Target, a PaaI family thioesterase from Streptococcus: MKDLKLTQIVAFDNAIIEEVGEGHVLVSTVVGQQSLNIYGHAHGGYLFTLCDEVSGLTAMTVGCDTVTIQSNINYLKAAKVGQKLWIQSNMLHNGRTTKVIEVTIKNEGANLLVKGTFTMFVTGLRDSKEDEV

Starting minibinder: MYNRSLMILQVELEYIVRKLVKKGASEEEARRVLRKVVRRDPDVDPEDGEEVVDRLIDKFFHN

Predicted complex (target, then binder):
């Protein structure tokens, strides 16, 4: 095999933070051509990456750096190129060492496309800079 | 517009300003602290970071 073409997953290339609050984030983005699977729909890995990244941002809203240690995701309806997606998080559990975050993706019609639950493990505190406050 | 580094900075700045407000910081003190964080970030255009600071100050002190 001379060259192997792999699907590239590009997330947040055009994302906008719509809302930020304690334990929740809302991000919008438009599905691009580079995010498609072989059927011309948004790739499952792309949708997962959106949810995983928003989960990380959500942990930051409560002052934590984290890594994902477990997730569950359901792909309920296809997303197509050019569609605007809203990725919404809600922190379900704010433990000292673990955070549990629910993330949904909806389209412009408020149809649920994806629902995931992410368990984040705390690797550090962003409040660590004593010289900031 | 999209900038992953700017999105991360925006969330960080919001966390910081929420803490400052809870501690009773003035608008001037909050702005100073947020600008310091922006200026230390190597991956964000300072002009974009200043715009985020202005929006957060308006959100937490002018509403």
């Amino acid at each position: 095999m001379k060259d192997l073409k792999l699907t590239q997953i590009v997330a947040f290339d055009n994302a906008i933070i719509e809302e930020v609050g304690e334990g929740h984030v809302l991000v919008s983005t438009v599905v691009g051509q580079q995010s498609l699977n072989i059927y011309g729909h948004a790739h499952g890995g792309y949708l997962f990456t959106l949810c995983d990244e928003v989960s990380g941002l959500t942990a930051m809203t409560v002052g934590c750096d984290t890594v994902t240690i477990q997730s569950n995701i359901n792909y309920l309806k296809a997303a197509k190129v050019g569609q605007k997606l809203w990725i919404q998080s809600n922190m379900l559990h704010n433990g000292r060492t673990t955070k549990v975050i629910e993330v949904t993706i909806k389209n412009e019609g408020a149809n649920l496309l994806v629902k995931g639950t992410f368990t984040m493990f705390v690797t550090g505190l962003r409040d660590s800079k004593e010289d900031e406050v | 517009m999209y900038n992953r580094s700017l999105m991360i900075l925006q969330v960080e700045l919001e966390y910081i300003v929420r803490k400052l407000v809870k501690k009773g910081a003035s608008e001037e003190e909050a702005r100073r602290v947020l600008r310091k964080v922006v200026r230390r970030d190597p991956d964000v255009d300072p002009e974009d970071g200043e715009e985020v600071v202005d929006r957060l100050i308006d959100k937490f002190f002018h509403n």

Every structure and outcome described here is a computed prediction, and none rests on measurement.

## Variant 1

Q: With the starting binder as the reference, what does the mutation p.Glu12Asn do?

A: Predicted binding is about the same, so the reference stays. In the binder's first helix, Glu12 forms a salt bridge with target Arg126. Asn12 instead hydrogen-bonds to target Arg126 and Glu130, which may compensate for the lost charge pair.

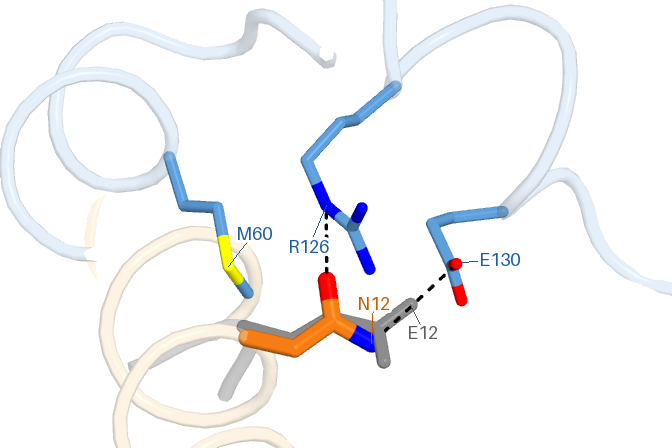
Binder p.Glu12Asn is shown with the old side chain gray, the new one orange, and target Met60, Arg126 and Glu130 blue. Throughout, dashed lines are the polar contacts of just the one model drawn; some don't hold up in repeat predictions, and the text doesn't count them.

## Variant 2

Q: How does p.Arg4Met, early in the first helix, fare?

A: The predicted effect is neutral, and the mutation is dropped. Binder Arg4 pairs with target Glu53, whereas Met4 lies against target Phe12, Glu53 and Leu57. Nonpolar contact appears able to stand in for the salt bridge.

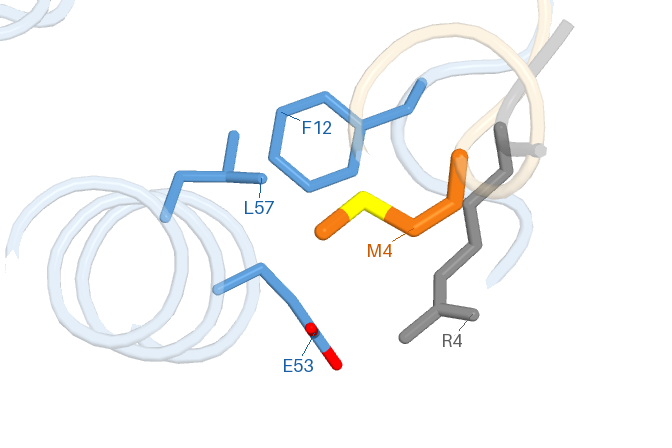
Binder p.Arg4Met is drawn with target Phe12, Glu53 and Leu57.

## Variant 3

Q: What follows from p.Arg18Lys, farther along that helix?

A: Predicted binding is weaker. Binder Arg18 only grazes target Val20, Gly21 and Glu22, yet the lysine variant cannot be placed reliably. The charge is preserved, and these faint contacts do not explain the loss.

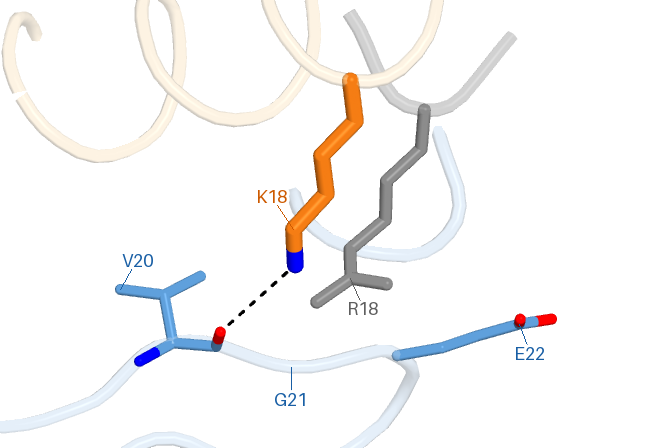
Binder p.Arg18Lys appears beside target Val20, Gly21 and Glu22.

## Variant 4

Q: What happens when p.Met7Leu and p.Glu12Gln are combined in the first helix?

A: Predicted binding hardly changes, and neither is kept. Binder Leu7 retains methionine's contacts with target Phe12, Ala15 and Ile17, but exchanges target Val27 for target Ile16 as the binder shifts. Binder Gln12 touches target Arg126 without a salt bridge. Leucine probably preserves the hydrophobic character its patch favors.

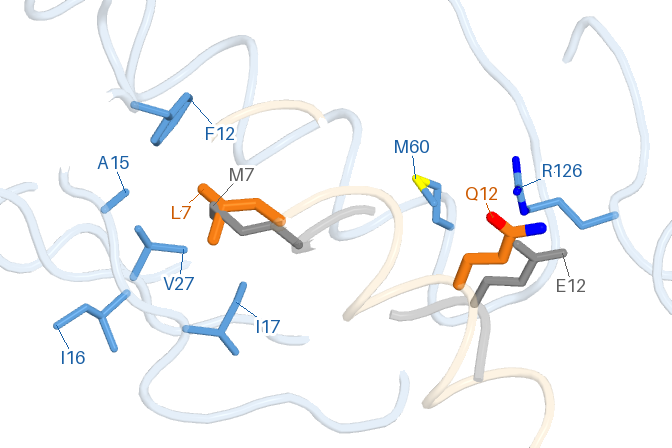
Binder p.Met7Leu and p.Glu12Gln are shown with target residues including Phe12, Ile16, Ile17, Val27 and Arg126.

## Variant 5

Q: What is the effect of p.Glu14Val, midway along the first helix?

A: The predicted effect is negative. Binder Glu14 rests against target Val20, and with valine the binding position becomes uncertain. A short, beta-branched side chain may reach the target poorly or suit the helix less well.

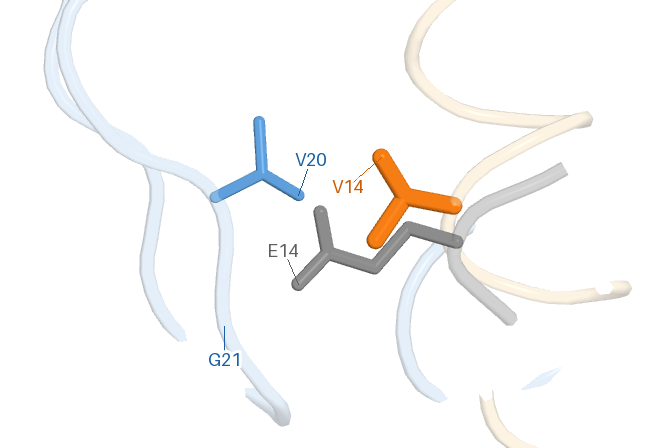
Binder p.Glu14Val is drawn near target Val20 and Gly21.

## Variant 6

Q: What do p.Asp41Ala, in a loop, and p.Glu50Leu, in the third helix, do together?

A: Predicted binding is stronger, and this variant becomes the reference. Neither binder position contacts the target consistently, before or after, and binder Tyr2 loses contact with target Phe12 and Asp13. The interface therefore offers no explanation. Removing negative charge might help, but neither mutation can be credited alone.

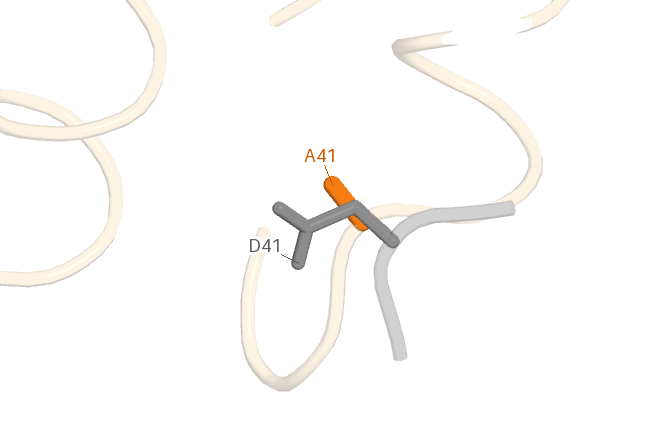
Binder p.Asp41Ala is shown with no target residue near enough to draw.

## Variant 7

Q: How do the first-helix mutations p.Tyr15Phe and p.Lys22Leu compare with the new reference?

A: Together they weaken predicted binding. Binder Phe15 keeps the ring's contacts with target Thr61, Val62 and Gly63, but lacks tyrosine's hydroxyl and loses the hydrogen bond to target Asp127. Binder Leu22 gives up lysine's light touch on target Glu22. The missing hydrogen bond is a plausible cause, though it is not isolated here.

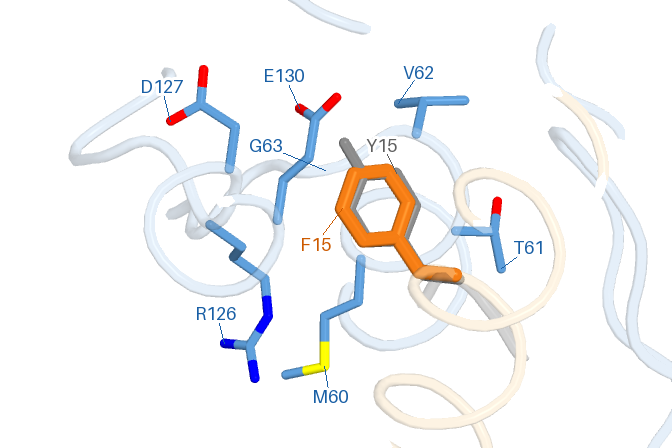
Binder p.Tyr15Phe appears with target residues including Thr61, Val62, Gly63 and Asp127.

## Variant 8

Q: What does p.Met1Gly do at the binder's amino terminus?

A: Its predicted effect is positive, and it joins the reference. Binder Met1 merely brushes target Asp13, and Gly1 has no lasting contact. Shedding a bulky, little-used side chain may help, but no new interaction accounts for the gain.

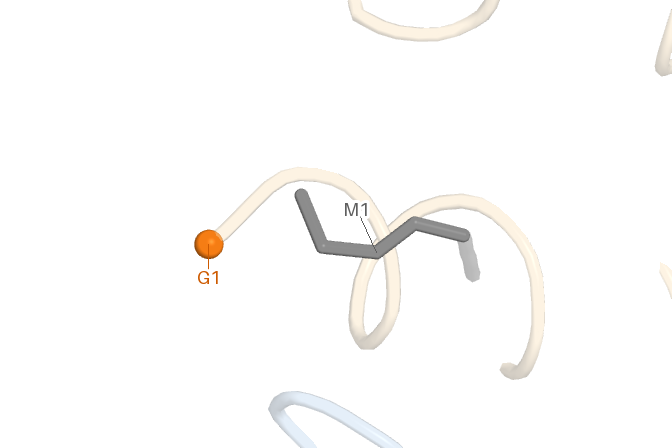
Binder p.Met1Gly is shown with the old binder laid onto the new pose and no target residue close enough to draw.

## Variant 9

Q: What comes of pairing p.Met7Gln with p.Lys22Tyr in the first helix?

A: Predicted binding is much weaker, and no dependable arrangement of the complex emerges. In the reference, binder Met7 nestles among target Phe12, Ala15, Ile17 and Val27, while binder Lys22 now forms a salt bridge with target Glu22. A polar amide should suit that hydrophobic patch poorly, and tyrosine cannot supply the charge. Either change could be responsible.

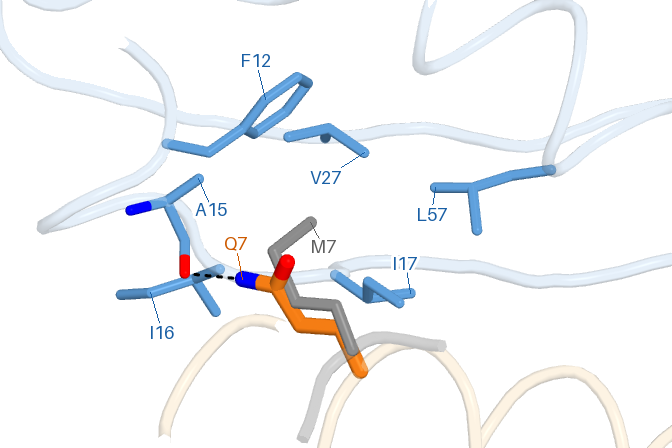
Binder p.Met7Gln is drawn among target Phe12, Ala15, Ile16, Ile17, Val27 and Leu57.

## Variant 10

Q: How does the binder respond to p.Val33Leu in its second helix?

A: Predicted binding stays level, so valine remains. Binder Val33 has no regular partner on the target, while the longer Leu33 reaches target Val133. This contact with the very end of the target chain seems to add little.

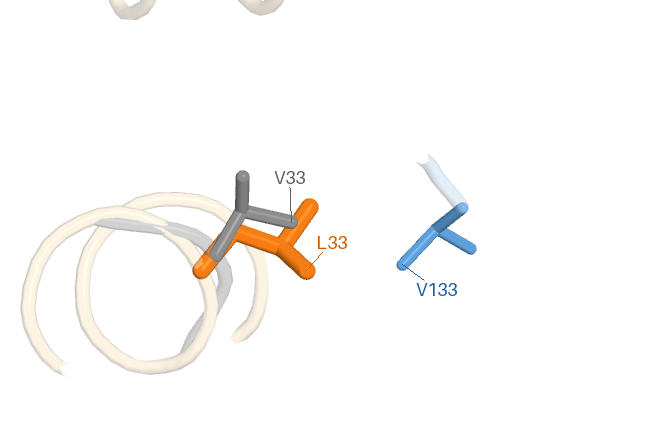
Binder p.Val33Leu is shown beside target Val133.

## Variant 11

Q: What does p.Glu12Trp do in the first helix?

A: The predicted effect is roughly neutral, leaving the reference unchanged. Binder Trp12 trades the salt bridge to target Arg126 for packing against target Met60, Gly63 and Arg126. The broad ring plausibly recovers about as much as the lost charge provides.

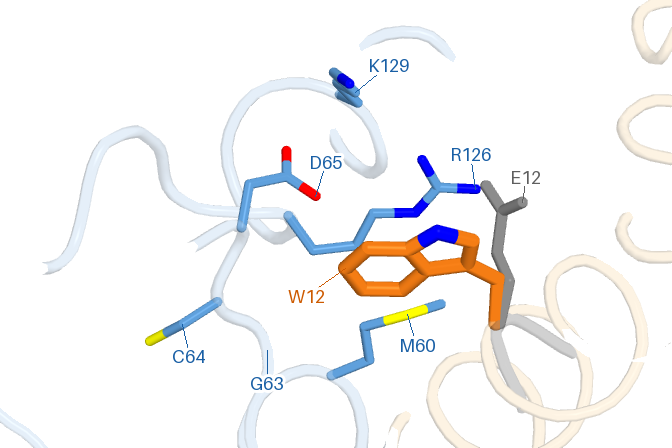
Binder p.Glu12Trp appears with target residues including Met60, Gly63 and Arg126.

## Variant 12

Q: What about p.Glu14Trp, on the same helix?

A: Predicted binding is stronger, and the mutation is carried into the reference. Where binder Glu14 meets only target Val20, Trp14 also covers target Gly21, Glu22 and Thr61. Binder Arg18 takes over the salt bridge to target Glu22 from binder Lys22. Given valine's result here, reach and surface area seem to matter more than hydrophobicity alone.

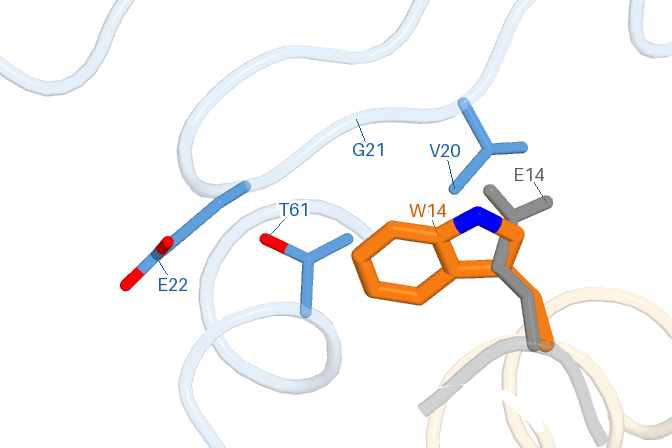
Binder p.Glu14Trp is drawn with target Val20, Gly21, Glu22 and Thr61.

## Variant 13

Q: What results from p.Arg4Tyr together with p.Tyr15Phe, both in the first helix?

A: The predicted effect is strongly negative. Binder Tyr4 still touches target Phe12 and Glu53, but a hydrogen bond replaces the salt bridge to the latter. Binder Phe15 keeps its neighbors yet again loses the hydrogen bond to target Asp127. That recurring loss suggests the hydroxyl matters, although both Phe15 variants carry another mutation.

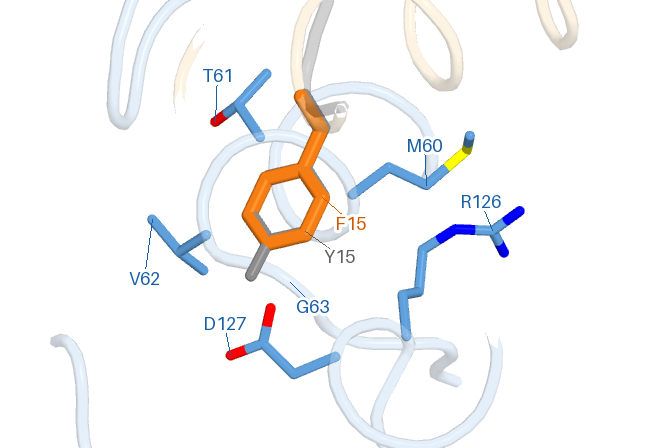
Binder p.Tyr15Phe is shown near target Met60, Thr61, Val62, Gly63, Arg126 and Asp127.

## Variant 14

Q: How does p.Val11Asn, in the middle of the first helix, perform?

A: Predicted binding becomes far weaker. Binder Val11 sits against target Leu57 and Met60, and the asparagine variant has no trustworthy placement. Burying an amide against these nonpolar side chains probably costs hydrogen bonds to water without replacing them.

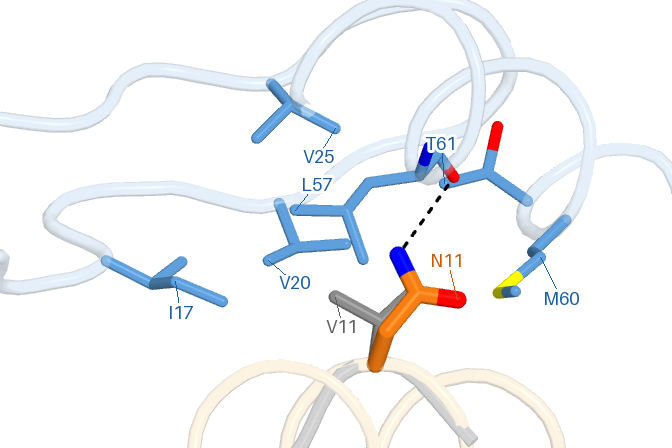
Binder p.Val11Asn appears among target residues including Leu57, Met60 and Thr61.

## Variant 15

Q: What do p.Arg4Asn and p.Glu12Arg do jointly in the first helix?

A: Their predicted effect is negative. The short binder Asn4 scarcely reaches target Phe12 and Glu53, and the salt bridge is gone. Binder Arg12 puts a positive charge beside target Arg126, where glutamate offers a negative one. Both positions tolerate certain uncharged residues, so lost packing or charge repulsion is a likelier cause than missing salt bridges alone.

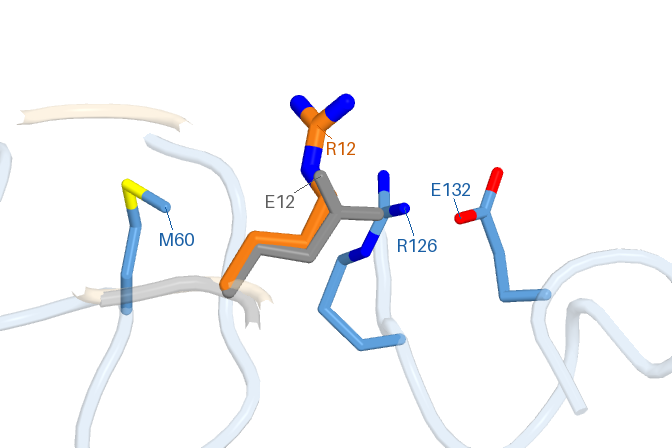
Binder p.Glu12Arg is drawn with target Met60, Arg126 and Glu132.

## Variant 16

Q: What is the outcome of p.Ile16Leu with p.Arg18Glu, later in that helix?

A: Predicted binding is much weaker, and the binder's position is left unresolved. In the reference, binder Ile16 only skims target Glu130, while binder Arg18 pairs with target Glu22. Binder Glu18 would likely repel that acid, though the leucine may contribute too. Since lysine also fares poorly at position 18, arginine's shape may matter alongside its charge.

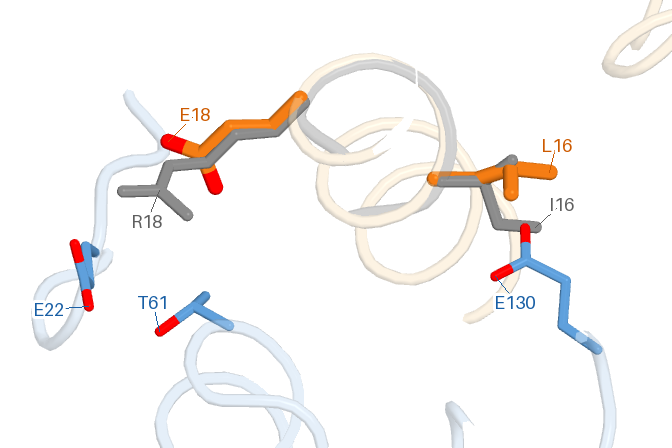
Binder p.Arg18Glu and p.Ile16Leu are laid onto the earlier design's pose, beside target Glu22, Thr61 and Glu130.

## Variant 17

Q: How do the first-helix mutations p.Ile8Leu and p.Glu12Ile fare together?

A: The pair has a negative predicted effect. Binder Leu8 keeps isoleucine's contact with target Met60 and adds target Leu57. Binder Ile12 also meets target Met60, but loses the salt bridge and contact with target Arg126. Every tolerated residue at position 12 touches that arginine, so this loss may matter, although position 8 could share responsibility.

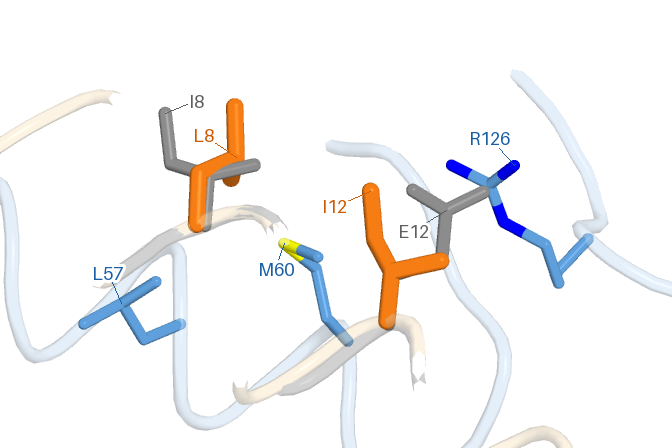
Binder p.Glu12Ile and p.Ile8Leu are shown with target Leu57, Met60 and Arg126.

## What the predictions favor

The best design is variant 12, carrying p.Met1Gly, p.Glu14Trp, p.Asp41Ala and p.Glu50Leu. Its predicted binding is far stronger than the starting binder's, and its interface is modelled with confidence.

Final sequence: GYNRSLMILQVELWYIVRKLVKKGASEEEARRVLRKVVRRAPDVDPEDGLEVVDRLIDKFFHN

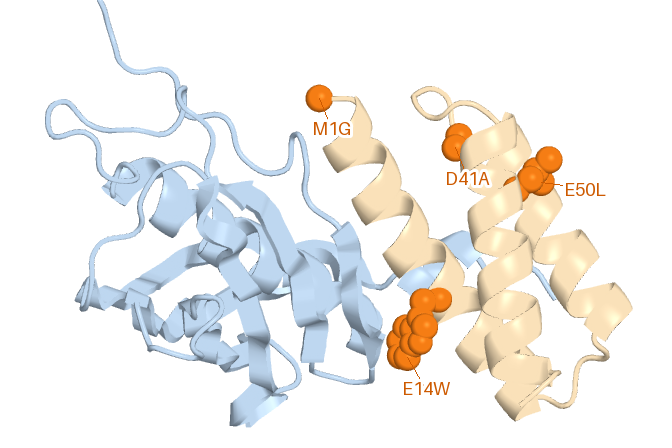
The final complex shows the target in pale blue and the binder in pale orange, with side chains that differ from the start as orange spheres.

The predictions favor an interface carried by the binder's first helix, with a hydrophobic center. Binder Met7 fills the patch around target Phe12 and Ile17, where leucine also appears acceptable, while binder Ile8 and Val11 cover the surface at target Leu57 and Met60. Beside them, the favored binder residues are a large aromatic Trp14 over target Val20 to Glu22, and Tyr15 with its hydrogen bond to target Asp127.

Complementary charges surround this center: binder Arg4 meets target Glu53, binder Glu12 meets target Arg126, binder Arg18 meets target Glu22, and binder Lys19 meets target Asp127 and Glu130. Binder position 4 also accepts methionine, and position 12 accepts asparagine, glutamine or tryptophan.

On the binder, the predictions argue against a polar residue at position 11, valine at 14 and lysine at 18. Less certainly, because the mutations come in pairs, they also discourage a polar residue at 7, reversed charges at 12 or 18, and removal of the Tyr15 hydroxyl.